Mutations in a nanobody designed against a bacterial pleckstrin homology domain protein

Target, a pleckstrin homology domain-containing protein from Lentilactobacillus: MNHVSFQDGNLIVEPEGLDKVWAFKAKLTIPVNHIRSLTVASKGQLKADGYWQHLQLRAGGLGLPNKKAGNFMDGTTESFVNISGKDDILFATLQNDHYDYLFLTVRNPAKLMSQCQRLTKMAD

Starting nanobody: QVQLVESGGGLVQAEGSLRLSCLVSGDSISDYIVGWYRQAPGKQREFVARIENPRKIDYADSVRGRFTISKDNSKKTLYLQMGSLQPEDTAVYYCRLEFLQTYWGQGTQVTVSS

This is the structural model for those sequences.
């Protein structure tokens, strides 16, 4: 599980508890202008959309059927992953960032989506 | 009022080729993640190909090596070159643009006969 918030034009991701250990990261800071899209989707939807296929190799962390944490790669992309259970996933595509994708379990993904949309509506 | 219009679908014999086009109006396409999806009758819409930037192009495993996605930013057009077509490729093909929100076209039918 992650605590996720928007602060000062950044998306702040803080893995909770032992997830910090498995993800090798206490805090991830992503400028909002690096976010190309942010959605809430099931694992099945991310597979159908061709995004799940990027999680080929784990560069550290944990990879169990109902728990994935750490950096995942497919040879051309890198993803920050911290998901657990069968809950819907907060999924981001990024630009100009070390990570290409974020896959996160969060408590209230709908609230974060609304905040992101308001903050990034300048795409026009 | 971004609008997407697909064209180039039709009936083709197995092992044949088609080129689909997607004309975008109402915005430039250079900042969008652009892609093609398809939906066969009774199935979930599935990913076919995607361009995120020139060096980041993805294909579904079922089409890799047979299909080629490309775009022309000046013509605001996305393309899908489909080769070595099989009856299993029969579907309605949709173009998709993604930047903070998602836009879909209305689709173009591709039918591959054996």
């Amino acid at each position: 599980m992650n605590h996720v918030s928007f602060q000062d034009g950044n998306l702040i991701v803080e893995p909770e508890g032992l997830d910090k250990v498995w993800a090798f990261k206490a805090k991830l800071t992503i400028p909002v202008n690096h976010i190309r899209s942010l959605t809430v989707a099931s694992k099945g939807q991310l597979k159908a959309d061709g995004y799940w296929q990027h999680l080929q190799l784990r560069a550290g962390g944990l990879g169990l059927p109902n728990k994935k944490a750490g950096n995942f790669m497919d040879g051309t992309t890198e993803s920050f992953v911290n998901i657990s259970g069968k809950d819907d996933i907060l999924f981001a595509t990024l630009q100009n960032d070390h990570y290409d994708y974020l896959f996160l379990t969060v408590r209230n993904p709908a609230k974060l989506m609304s905040q992101c949309q308001r903050l990034t509506k300048m795409a026009d | 009022q971004v609008q997407l219009v697909e064209s180039g679908g039709g009936l083709v014999q197995a092992e044949g080729s088609l080129r689909l086009s997607c004309l975008v109006s109402g915005d430039s396409i250079s900042d969008y993640i652009v892609g093609w999806y398809r939906q066969a009758p009774g199935k979930q819409r599935e990913f076919v190909a995607r361009i995120e930037n020139p060096r980041k192009i993805d294909y579904a495993d079922s089409v890799r090596g047979r299909f080629t996605i490309s775009k022309d930013n000046s013509k605001k057009t996305l393309y899908l070159q489909m080769g070595s077509l099989q009856p299993e490729d029969t579907a309605v093909y949709y173009c998709r643009l993604e930047f903070l929100q998602t836009y879909w076209g209305q689709g173009t039918q591709v039918t591959v006969s054996s």

The site spanned a target strand bearing Arg36, neighbouring strands bearing Thr93 and Tyr101, and a largely helical stretch from Ala48 to His54. The nanobody met it with all three CDRs and part of its framework. Residues are numbered sequentially along each chain, not by an antibody scheme. Nothing was measured: all structures and effects on binding were computed. Each variant was compared with the parent sequence, the best design up to that point.

There was reason to expect that R96Q would weaken binding. In the parent, CDR3 Arg96 formed a salt bridge with target Asp49, and with glutamine there the complex could not be modelled reliably. Glutamine is shorter and uncharged, which suggested that the charge pair helped hold the nanobody in place.

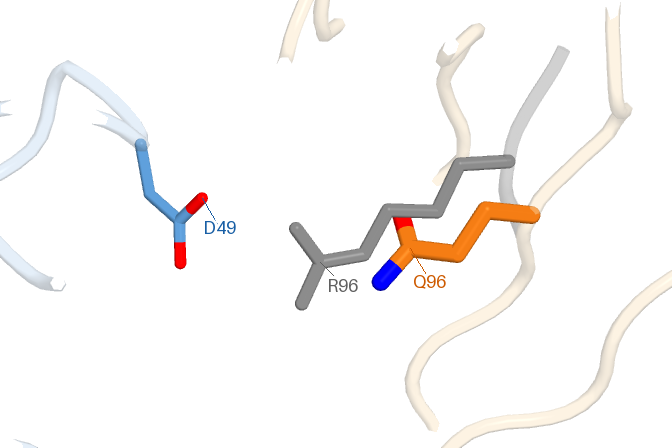
R96Q near target Asp49, with the old side chain in gray, the new one in orange and target residues in blue. Dashes in these pictures mark polar contacts in a single prediction; a bond that most other predictions lack is treated as absent in the text.

The next variant carried Y32H, which was predicted to leave binding about unchanged. The backbone of CDR1 Tyr32 had hydrogen-bonded to target Arg36, whereas histidine made no consistent contact. That bond appeared dispensable here, but the mutation offered no gain and was not kept.

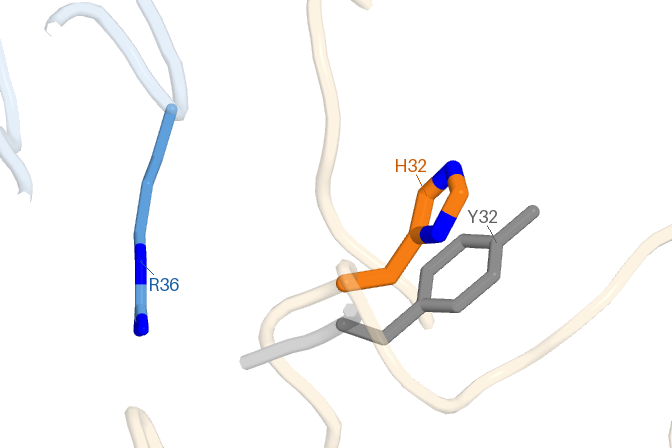
Y32H near target Arg36.

In the mutant combining R50Q, E52F and F99N, predicted binding was greatly diminished. In CDR2, Arg50 had hydrogen-bonded to target Tyr51 and the Asp49 backbone, and the Glu52 side chain to target Tyr101. CDR3 Phe99 had rested against target Arg36. No dependable binding mode emerged, and the loss could not be assigned to any one mutation.

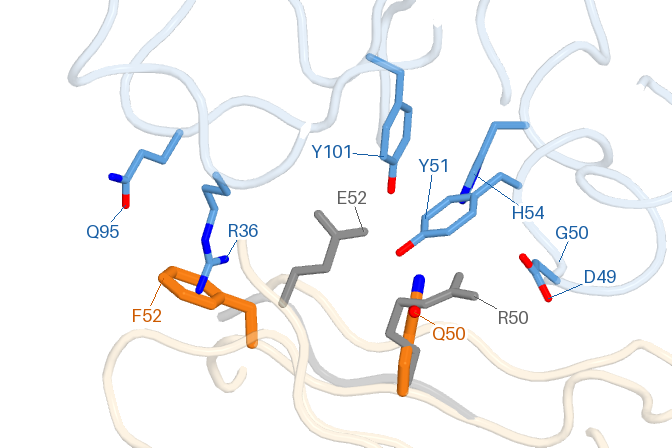
R50Q and E52F laid onto the parent's pose, near target Arg36, Asp49, Tyr51 and Tyr101.

With Y32F, E98I and F99Y together, computed binding came out weaker than for the parent, and the nanobody's placement was uncertain. The aromatic exchanges were conservative, but isoleucine could not reproduce the hydrogen bond from CDR3 Glu98 to target Tyr51. This was a plausible cause, though it was not isolated.

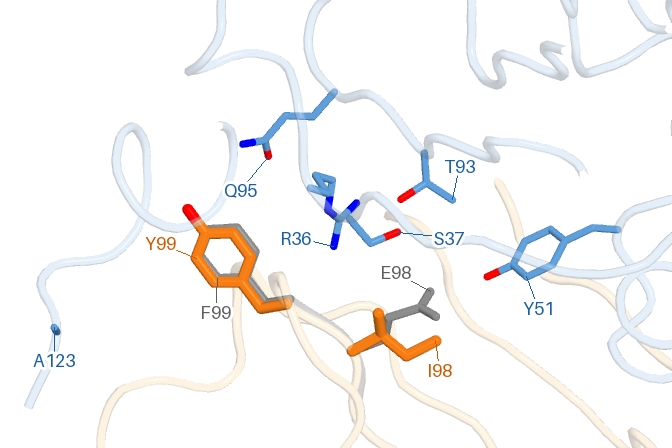
E98I and F99Y near target Arg36, Ser37 and Tyr51.

Against the parent, F99Y alone likely tied on binding. Tyrosine lay against target Arg36 as phenylalanine had, and its hydroxyl found no partner. The preceding loss therefore probably involved Y32F or E98I. The parent was retained.

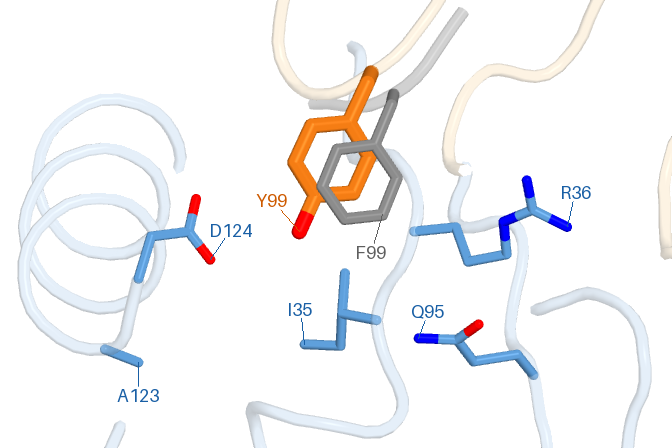
F99Y near target Arg36, Gln95 and Asp124.

The pair D31Y and L100F was expected to strengthen binding. CDR3 Leu100 had touched only target Thr120, while phenylalanine also reached Leu38 on the strand and Cys116 and Gln117 on the adjacent helix. The backbone of nanobody Phe99 gained a hydrogen bond to target Ser37. In CDR1, Tyr31 only grazed target Arg36, to which the Asp31 backbone had been bonded. Broader packing at position 100 was a reasonable explanation, although the two mutations were not separated. This variant became the parent.

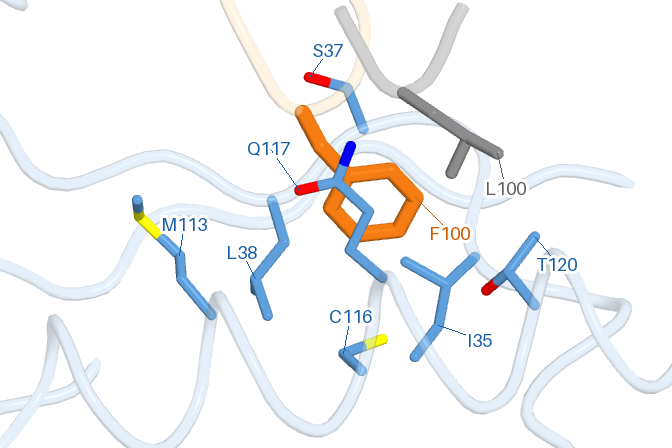
L100F among target Leu38, Cys116, Gln117 and Thr120.

The following variant, D58Y, made no appreciable difference to predicted binding. CDR2 Asp58 had hydrogen-bonded to target His54, and tyrosine instead leaned on His54 and Thr77. Nearby, nanobody Arg50 exchanged its bonds to target Tyr51 and the Asp49 backbone for bonds to His54, Tyr101 and the Gly50 backbone. The gains and losses appeared to cancel, and the parent stayed as it was.

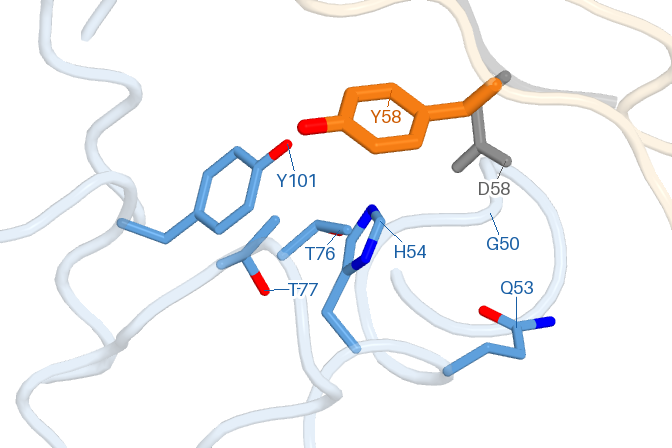
D58Y near target His54, Thr77 and Tyr101.

In the mutant carrying I33S, R50I and D58V, modelled binding was severely reduced, with no well-defined complex. CDR1 Ile33 had covered target Arg36 and Thr93, and serine offered much less nonpolar surface. Neither isoleucine nor valine could supply the side-chain hydrogen bonds that Arg50 and Asp58 had made between target Asp49 and His54. Any of these losses could have contributed.

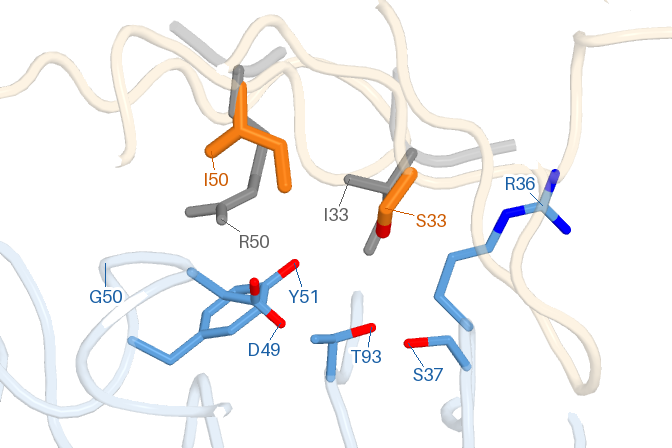
I33S and R50I near target Arg36, Asp49, Tyr51 and Thr93.

With R50Y and F99I, predicted binding came out far weaker than for the parent, again without a trustworthy placement. Tyrosine lacked the charge and flexible reach of Arg50 beside target Asp49 and Tyr51, and isoleucine removed the ring that had rested on target Arg36. Replacement of Arg50 was the feature common to the large losses so far.

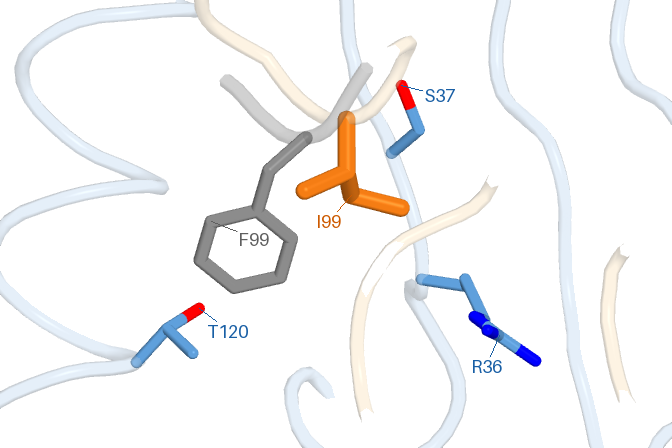
F99I laid onto the parent's pose, near target Arg36, Ser37 and Thr120.

Against the parent, the combination of Y59L, R96L and F99Y likely lost on binding. Nanobody position 59 made no steady contact before or after, Leu96 gave up the salt bridge to target Asp49, and Tyr99 only brushed target Arg36. The nanobody shifted, losing the backbone hydrogen bonds from its Tyr32 and Glu52 to Arg36 and from framework Phe47 to target Ala48. New bonds from its Tyr37 to Asp49 and its Glu52 side chain to Arg36 evidently did not compensate. Given the R96Q result, the missing Arg96 was the likeliest cause.

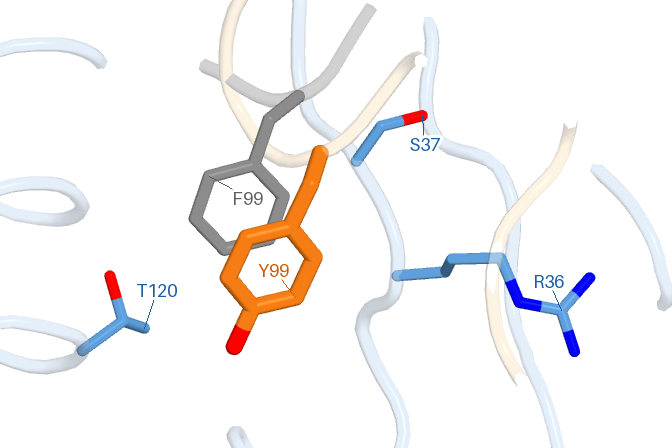
F99Y near target Arg36, Ser37 and Thr120.

There was reason to expect that Y32W with R50Y would make binding much weaker. The variant placed a bulkier ring in CDR1 beside target Arg36 and removed the arginine that bonded to target Asp49 and Tyr51. Its position on the target was unresolved, and either mutation might have been responsible.

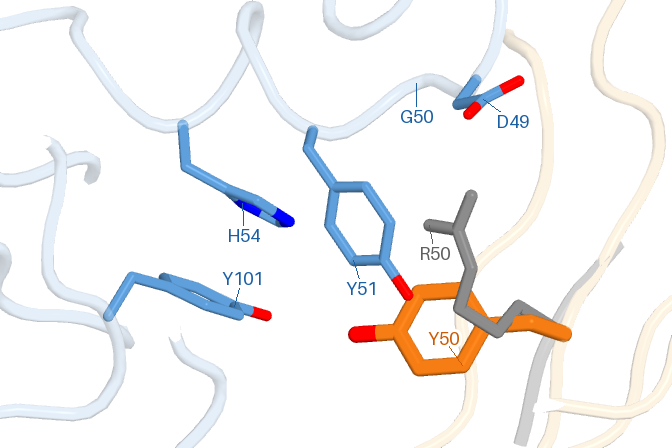
R50Y laid onto the parent's pose, near target Asp49, Tyr51 and His54.

Another variant combined S30Y and Y32F, which were predicted to impair binding. CDR1 position 30 was marginal to target Arg36 as either serine or tyrosine. Phe32 lost the backbone bond to Arg36, and the bond from nanobody Phe99 to target Ser37 also disappeared, although framework Tyr37 gained one to target Asp49. Since Y32H had shed the Arg36 bond without penalty, a wider disturbance along the strand seemed the better explanation.

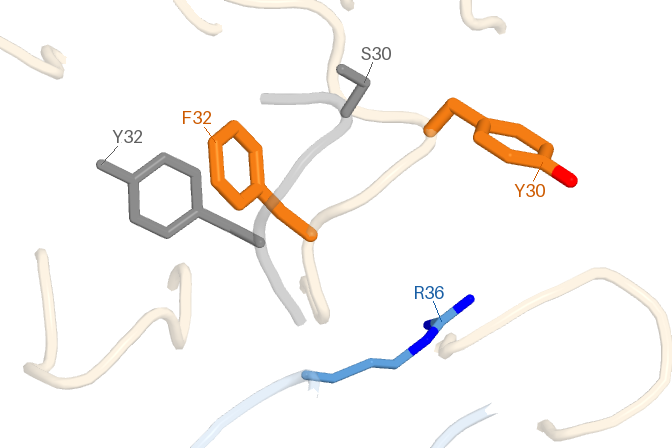
S30Y and Y32F near target Arg36.

In the mutant with Y32D and R50L, computed binding was sharply diminished, and no reliable complex was obtained. Aspartate removed the CDR1 ring near target Arg36, while leucine could not hydrogen-bond to target Asp49 or Tyr51 as Arg50 had. Every replacement of Arg50 had accompanied a large loss, though always alongside other mutations.

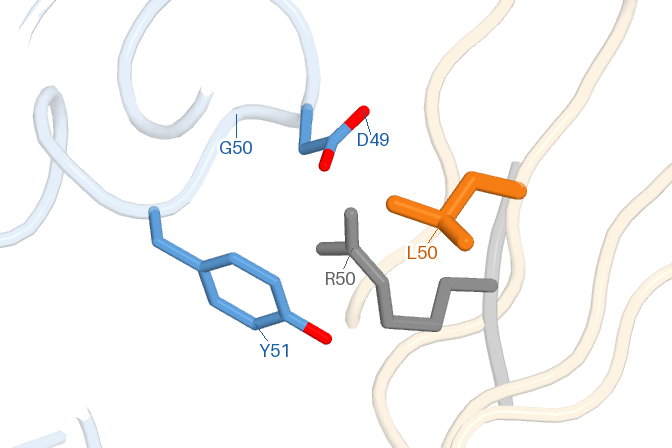
R50L near target Asp49, Gly50 and Tyr51.

With E52L, predicted binding came out weaker than for the parent. Leucine preserved the backbone bond to target Arg36 and the packing against target Tyr101, but lost the hydrogen bond to Tyr101. This suggested that the tyrosine hydroxyl needed a polar partner and that nonpolar contact alone was insufficient.

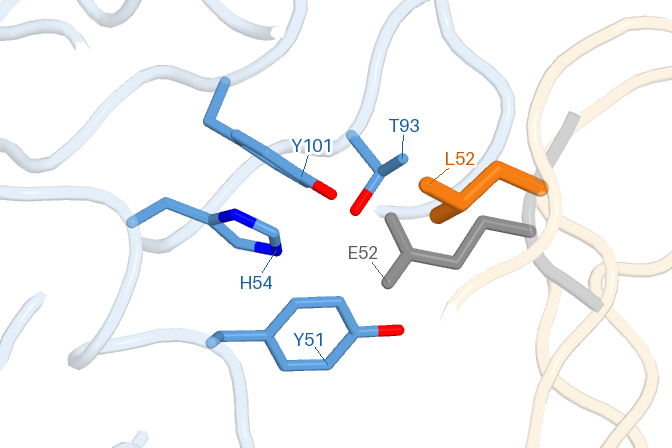
E52L near target Tyr51, Thr93 and Tyr101.

Against the parent, F100V likely won on binding. Valine kept contact with target Cys116 and Gln117, gave up Leu38 and Thr120, and reached Met113. In this model the neighbouring Phe99 touched target Thr120 and formed a backbone-to-backbone hydrogen bond with target Leu38. The compact, β-branched valine may have let CDR3 settle closer to the strand. This variant became the parent.

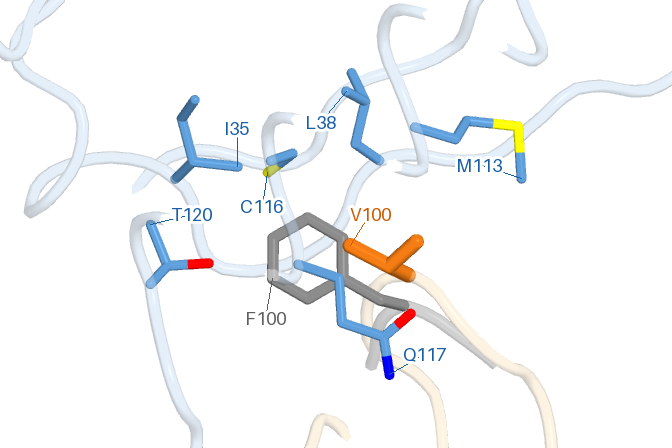
F100V near target Leu38, Met113, Cys116, Gln117 and Thr120.

F99T was expected to make binding weaker. Phe99 had lain against target Arg36 and Thr120, with backbone bonds to Ser37 and Leu38, whereas threonine scarcely reached the strand. Nanobody Tyr32, Glu98 and Val100 also lost contacts with target Arg36, Ser37 and Met113, respectively. New packing by nanobody Tyr31 and Lys56 did not appear to offset this. A short side chain at position 99 may have been unable to keep CDR3 seated, and the mutation was discarded.

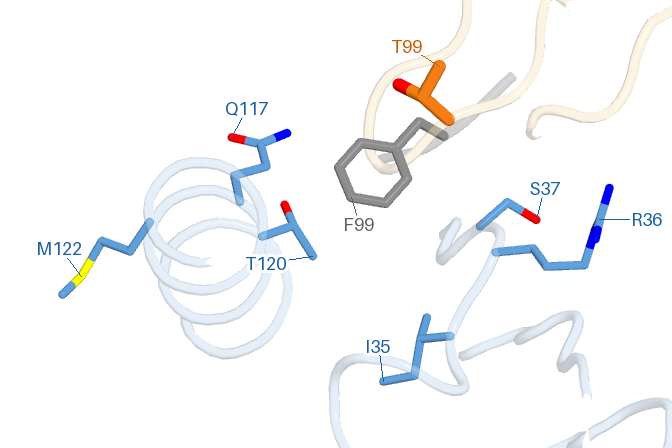
F99T near target Arg36, Ser37 and Thr120.

Y32W was then examined alone, and was predicted to harm binding severely. Tryptophan made only a glancing contact with target Arg36. The effect extended to CDR3, where Glu98 no longer lay against target Tyr51, and Phe99 lost its contact with Arg36 and its bond to target Ser37. Because the smaller histidine had been tolerated, the bulky indole probably displaced the adjacent loop. It could thus have contributed to the earlier loss with R50Y.

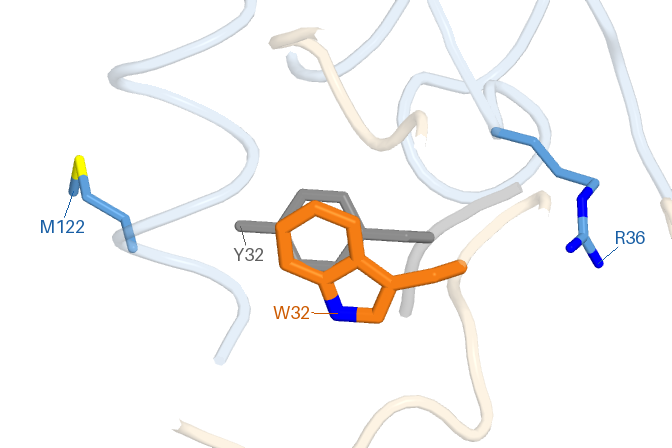
Y32W near target Arg36 and Met122.

In the mutant combining Y31H, D58Y and F99R, predicted binding was enhanced. Arg99 gave up the phenylalanine's packing and its bond to target Ser37, but kept the backbone pairing with Leu38 and formed a salt bridge with target Asp124. His31 lost the backbone bond to target Arg36 seen in the parent, and only skirted Arg36 and Asp124. Tyr58 rested on target His54, while nanobody Arg50 again traded its Tyr51 bond for bonds to target His54 and Tyr101. Val100 lost touch with target Met113. As D58Y had been neutral in an earlier parent, the new salt bridge was a plausible source of the gain, but it was not isolated. All three mutations were kept.

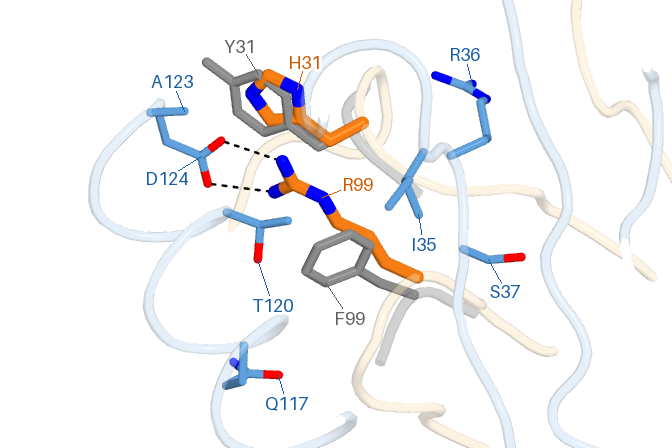
F99R and Y31H near target Arg36, Ser37, Thr120 and Asp124.

This variant was the best overall. It differed from the start by D31H, D58Y, F99R and L100V, had a confidently modelled interface, and was predicted to bind far better.

Final nanobody: QVQLVESGGGLVQAEGSLRLSCLVSGDSISHYIVGWYRQAPGKQREFVARIENPRKIYYADSVRGRFTISKDNSKKTLYLQMGSLQPEDTAVYYCRLERVQTYWGQGTQVTVSS

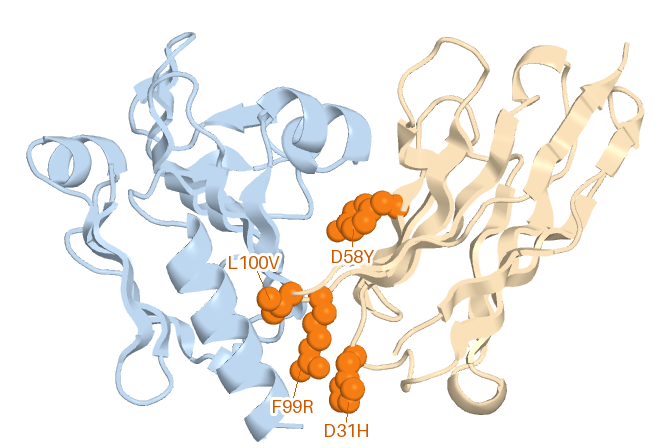
The final complex, with the target in pale blue, the nanobody in pale orange and the side chains that differ from the start as orange spheres.

The predictions favored a nanobody with a charged, polar core. Arg96 paired with target Asp49, Glu52 bonded to target Tyr101, and Arg50 supplied hydrogen bonds around target Gly50, Tyr51 and His54. Replacing Arg96 or Glu52 alone was unfavorable, while the evidence for Arg50, for Glu98 against target Ser37 and Tyr51, and for Ile33 against target Arg36 and Thr93 came only from combined mutations. Framework Tyr37 and Phe47 lay against target Asp49 and Lys56 paired with target Asp100, but none was varied.

In CDR3, the models favored a compact hydrophobic residue such as valine at position 100, facing target Cys116 and Gln117. Position 99 suited a large side chain with its backbone close to the target strand, either an aromatic ring against Arg36 or an arginine reaching Asp124. Position 58 accepted aspartate or tyrosine beside target His54, and position 32 accepted tyrosine or histidine. The predictions argued against tryptophan at position 32, threonine at position 99, and uncharged substitutes at positions 50, 52 and 96.